Substitutions in a minibinder against Haemophilus influenzae RecX

The binder covers a mostly helical surface of the regulatory protein RecX from Haemophilus influenzae, where charged and amide side chains surround an exposed phenylalanine and leucine. All structures and effects described here come from computation, and none from experiment.

Target sequence: MSSLAFNYIVNLLSRREYSEFELRNKMQEKNFSEEEIDEALSRCQAKNWQSDRRFSENYLNSRVQKGYGVGRIRQELRQLKGVSSDIIDEVLMESEIDWYEMAENLLRKKFPNYNEQQTPKMKQKIWQYMLSHGFRSDEFADLIGQNQSEWD

Starting binder, 75 residues: MSKEEIIKALAKFMKENGVSPAVINRAIRKAKKNGSDDPDDIADVLMEIIQEVKKDNPDASPKLAAVANDILDEQ

Structure prediction before any mutation:
């Protein structure tokens, strides 16, 4: 019984990194008992085959490449992936990501004319888009329309 | 799965897990209104619904996250 649970987890982990929360949910769906789940997870973690820290590092890098900001990624790791706040804080603190550069990269990709004159409606659209992607206003607001004269 | 099909599946799941109709309706309205129209941004829809349910039904939120992860794995 515990060998089946362990083999199931190892098969999943052979394909990609998982958070502990994700693995628990998949094993509960397969009707493994909590005792079987705890034992199998403990064995994988003792071998460092599963790590919420390593999962979070990989998740962070993947989401940054897709254009998401720190606020969104923290929320996803905590609420969707079930990673503890302590691990999230450590992973973010040790990361060397320039969130200001990432915000500018997204602006350039999605709104190529972002630094030119913008109507108030267009500024609001750009603001909403950047905020919804998890960037703080101080990371992008000054870039919008930066090449226009205030007299224009 | 389309954004609308995902919302319907999550609404059914929320009802089956004891989330009140008022909370379900509010979560769906927020997801439709505040969600991206980009069909590739399924995670936005899922996060809006999870956060809305968490406010009133903290016990249902982890189960909803589990279903959300299953949906994302199928994408």

Binder helix 3 lies along target residues Y68, R72, Q75, E76 and Q79. Helix 4 meets the target's hydrophobic F21 and L80, polar N25, and basic R16, K26 and K81. Each mutant is made from the running best, initially the starting design, and compared with it.

The first change is D73N, and its predicted effect is a far looser hold on the target. D73, on binder helix 4, forms salt bridges with target R16 and K26. Asparagine keeps the shape but removes the charge, and the mutant cannot be placed reliably on RecX. The charge therefore appears to be what matters.

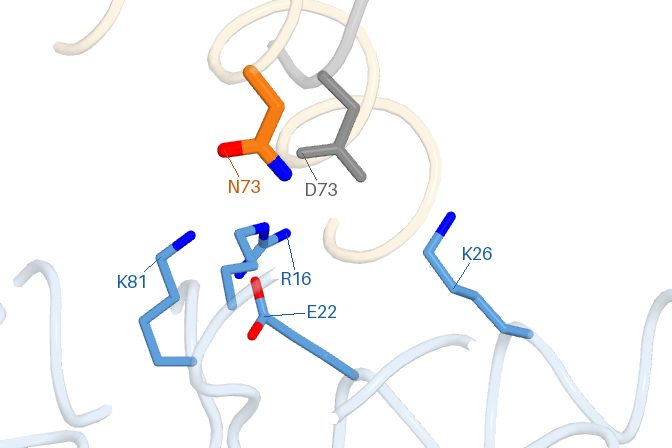
D73N with target R16, E22, K26 and K81; in close-ups the old side chain is gray, the new one orange and target residues blue. Each close-up shows one of several predicted models, with close polar atoms joined by dashes; the text follows the consensus of the predictions, so the two can differ.

What D41Y does, in the model, is reduce binding. D41, on binder helix 3, hydrogen-bonds to Y68 in a target loop. Tyrosine may be too large to preserve that bond, although its own contacts remain uncertain.

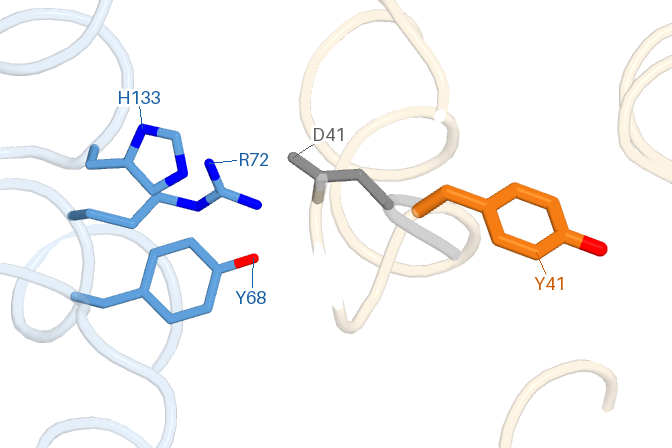
D41Y with target Y68, R72 and H133.

The A66F mutant is predicted to bind far less strongly. The methyl group of A66, on binder helix 4, rests against target N25. With phenylalanine no dependable complex emerges, suggesting too little room for a ring.

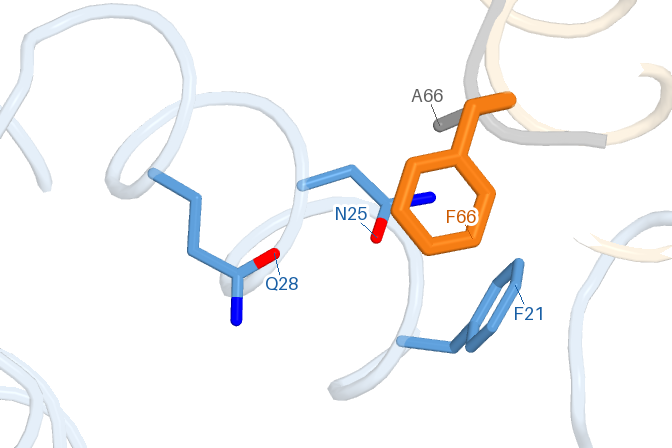
A66F with target F21, N25 and Q28.

Should A66D be made, recognition of the target is expected to deteriorate sharply. The binder again lacks a clear placement. Aspartate may be repelled by nearby target E29, but a simpler inference covers both substitutions: the close approach to target N25 favors a small side chain.

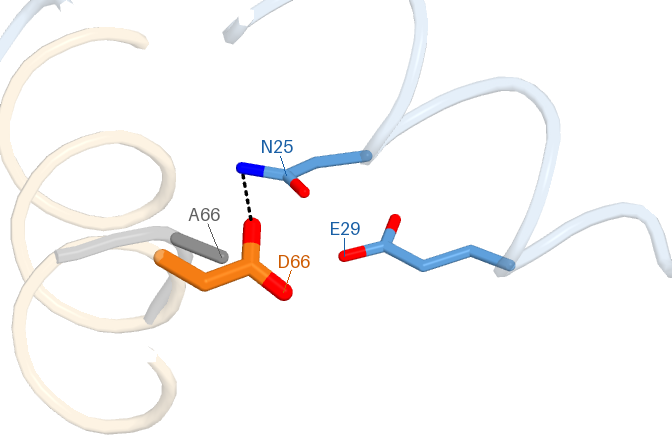
A66D with target N25 and E29.

With A65F, the computed hold is looser. A65, on binder helix 4, packs against target F21. Two aromatic rings can pair favorably, yet no trustworthy arrangement is found here. Alanine probably lets the helices approach more closely.

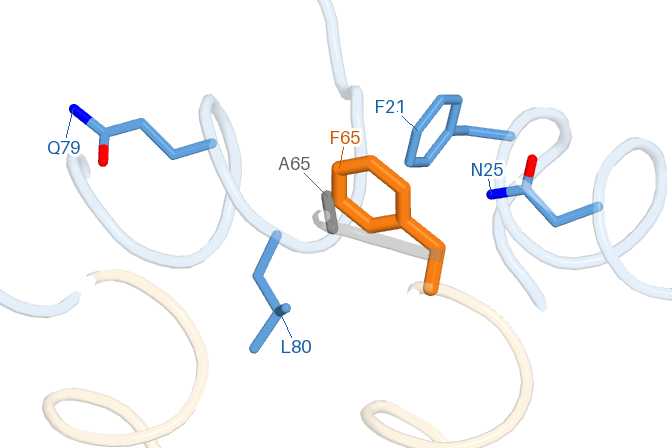
A65F with target F21, N25, Q79 and L80.

What K54D does is greatly boost predicted binding. K54, on binder helix 3, only grazes target Q79, whereas aspartate hydrogen-bonds to it. A short carboxylate is a good acceptor for a glutamine amide, and the gain apparently outweighs the loss of packing between binder M47 and the same glutamine. K54D is carried forward in the running best.

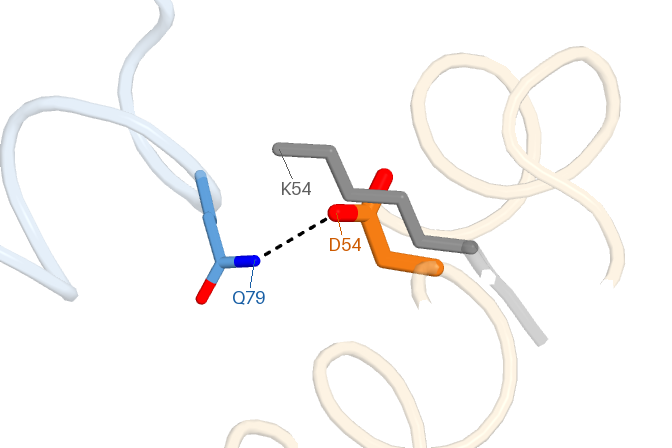
K54D with target Q79.

The D54V mutant is expected to bind less strongly. The valine side chain cannot form hydrogen bonds and, like the original lysine, hardly reaches target Q79. This suggests that aspartate contributes through its bond, beyond simply replacing lysine, and D54 stays.

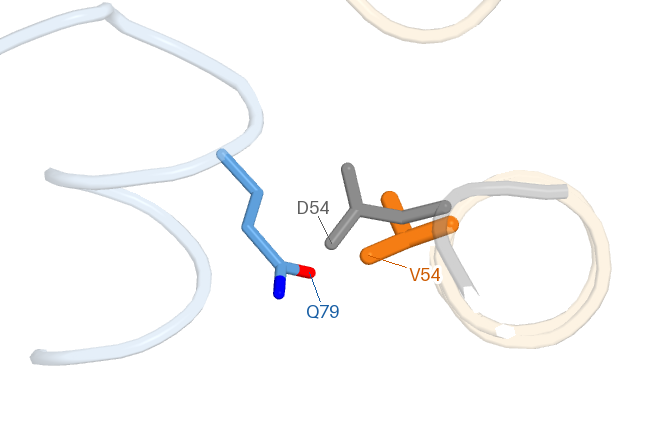
D54V with target Q79.

Should D37E be made, modelled recognition continues essentially unaltered. In this binder loop neither acid makes a lasting contact with the target, which may explain the tolerance. Elsewhere, binder D44 loses a hydrogen bond that it makes to target Y68 in the running best. The substitution is not kept.

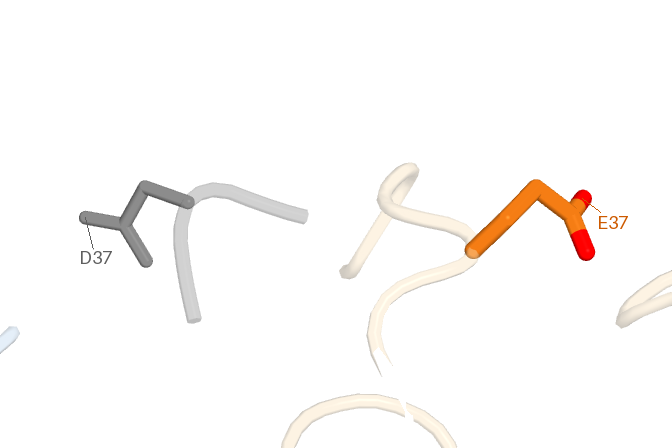
D37E, with the old binder overlaid on the new pose and no target residue near enough to draw.

The change N69Y gives a far looser predicted hold. N69, on binder helix 4, packs against target L80 and hydrogen-bonds both to its backbone and to target K81. Tyrosine presumably cannot reproduce this compact arrangement, and the mutant has no convincing position on RecX.

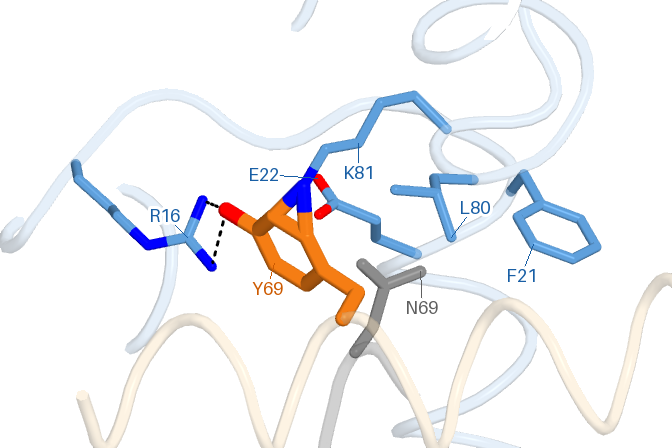
N69Y with target R16, F21, E22, L80 and K81.

What D44N does is leave computed binding about as it was. D44, on binder helix 3, has a salt bridge to target R72 and a hydrogen bond to target Y68. Asparagine hydrogen-bonds to both, packs against the tyrosine and adds a backbone hydrogen bond with the arginine. Binder E48 now pairs with target R72, and binder D37 touches target Y129. These gains may merely offset the lost salt bridge, and the running best retains D44.

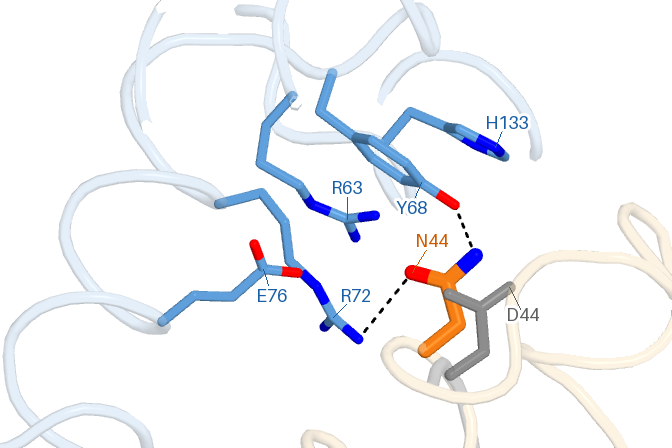
D44N with target R63, Y68, R72, E76 and H133.

The N69Q mutant binds far less strongly in the prediction. Glutamine offers the same amide one methylene farther out, yet yields no reliable complex. The bonds to target L80 and K81 seem to require the exact reach of asparagine.

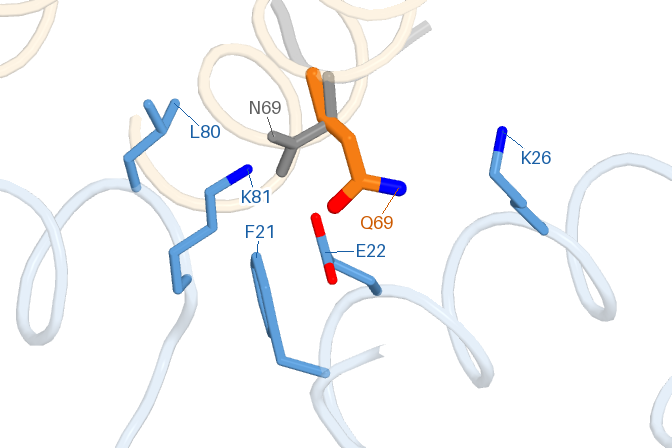
N69Q with target F21, E22, K26, L80 and K81.

Should N69G be made, recognition is predicted to deteriorate greatly. Glycine makes a backbone hydrogen bond with target K81 but gives up the contacts with target L80, and the binder shifts. Its D44 lets go of target Y68 and R72, and its Q51 loses a hydrogen bond to target Q75. New contacts, from binder D38 to target Y129 and binder D41 to target R72, evidently do not compensate. N69 thus appears to help position the whole binder.

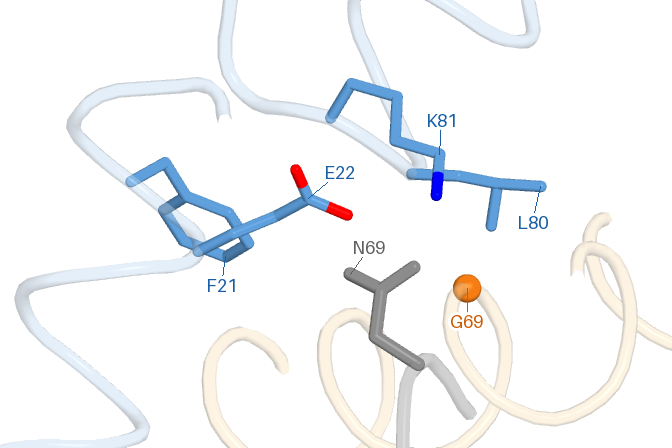
N69G with target F21, E22, L80 and K81.

With N69M, the modelled hold is far looser. Methionine could in principle pack against target L80, but it lacks the hydrogen-bonding amide, and no credible placement results. Hydrophobicity alone seems insufficient, and N69 stays.

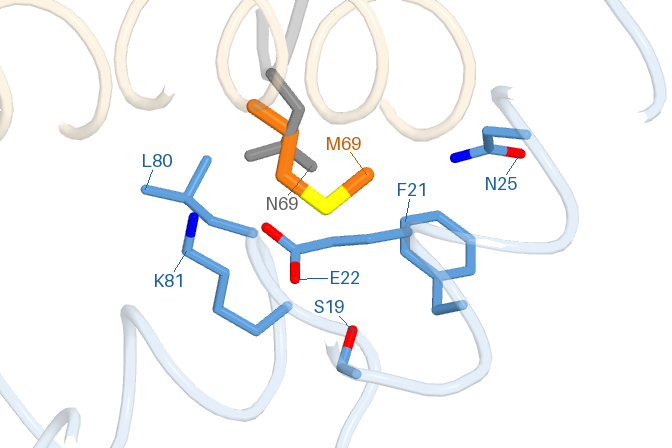
N69M with target F21, E22, L80 and K81.

What A43L does is boost predicted binding. A43, on binder helix 3, scarcely reaches target R63 and R72. The longer leucine packs against target E76, plausibly filling space that alanine leaves empty, although binder D44 loses its hydrogen bond to target Y68. A43L joins K54D in the running best.

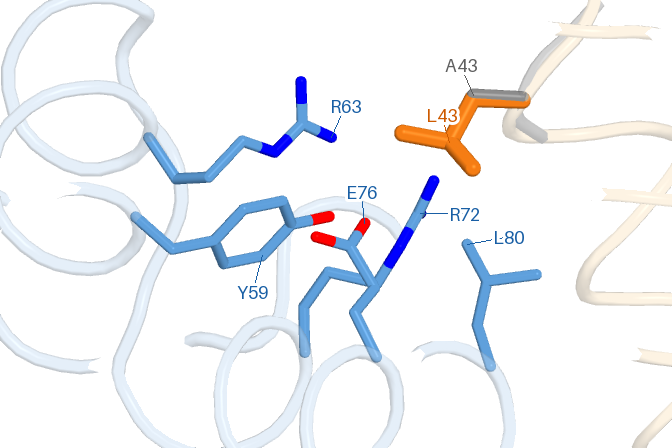
A43L with target Y59, R63, R72, E76 and L80.

The D44N mutant, now made alongside L43, is predicted to bind more strongly. The salt bridge to target R72 becomes a hydrogen bond. Binder D40 gains a hydrogen bond to target Y68 and binder L72 packs against target L80, while binder L43 loses its packing on target E76. Since D44N is neutral beside A43, its benefit appears to depend on the leucine, perhaps through a small adjustment in how the helices sit. It is carried forward.

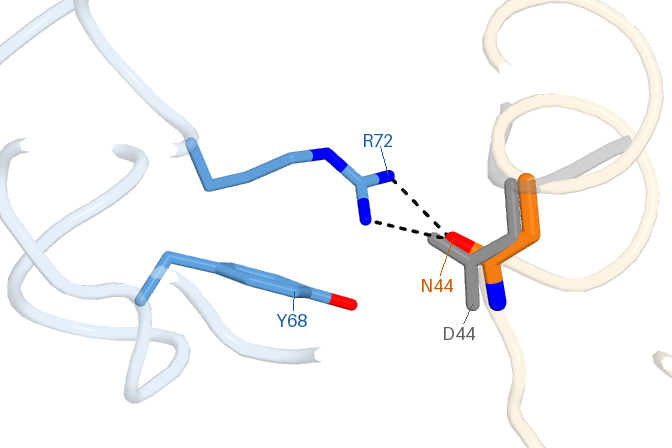
D44N with target Y68 and R72.

Should Q51S be made, recognition is expected to continue much as before. Q51, on binder helix 3, hydrogen-bonds to target Q75. Serine bonds to both target Q75 and Q79, and binder I50 packs against the latter. The contacts do not explain why these additions bring no clear gain, and Q51 stays.

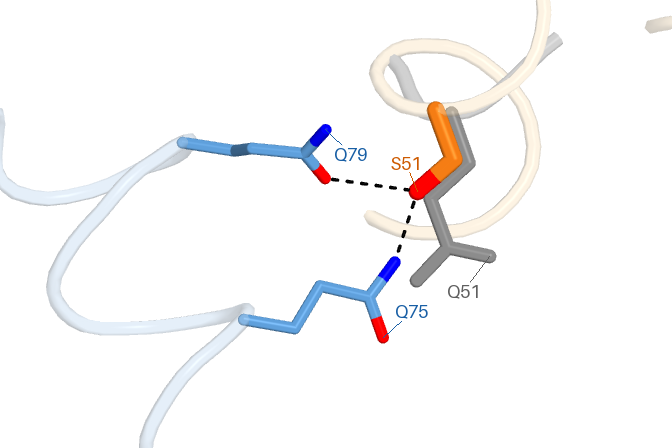
Q51S with target Q75 and Q79.

The best design overall carries A43L, D44N and K54D. Its interface is modelled with confidence, and its predicted binding is far better than that of the starting design.

Final binder: MSKEEIIKALAKFMKENGVSPAVINRAIRKAKKNGSDDPDDILNVLMEIIQEVDKDNPDASPKLAAVANDILDEQ

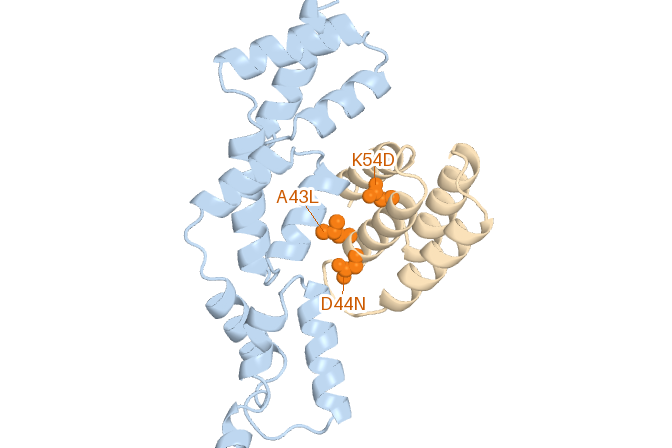
The final complex, with the target pale blue, the binder pale orange and the side chains changed by A43L, D44N and K54D as orange spheres.

On binder helix 4, the predictions favor a negative charge at position 73 for target R16 and K26, and asparagine at 69 for target L80 and K81. They favor alanines at 65 and 66, against target F21 and N25, with binder P62 and L72 extending the packing over target F21 and L80. On helix 3 they favor aspartate at 54 for target Q79, and leucine at 43 together with asparagine at 44, which bonds to target R72. Binder M47 packs against target Q75, E76 and L80, while either glutamine or serine at 51 supplies a hydrogen bond to target Q75. From the preceding loop, binder D40 engages target R63 and Y68.

The changes to avoid in the binder, on these predictions, are neutralizing D73, replacing N69, placing aromatic rings at 41, 65 or 66, putting aspartate at 66, and giving up the hydrogen bond at 54.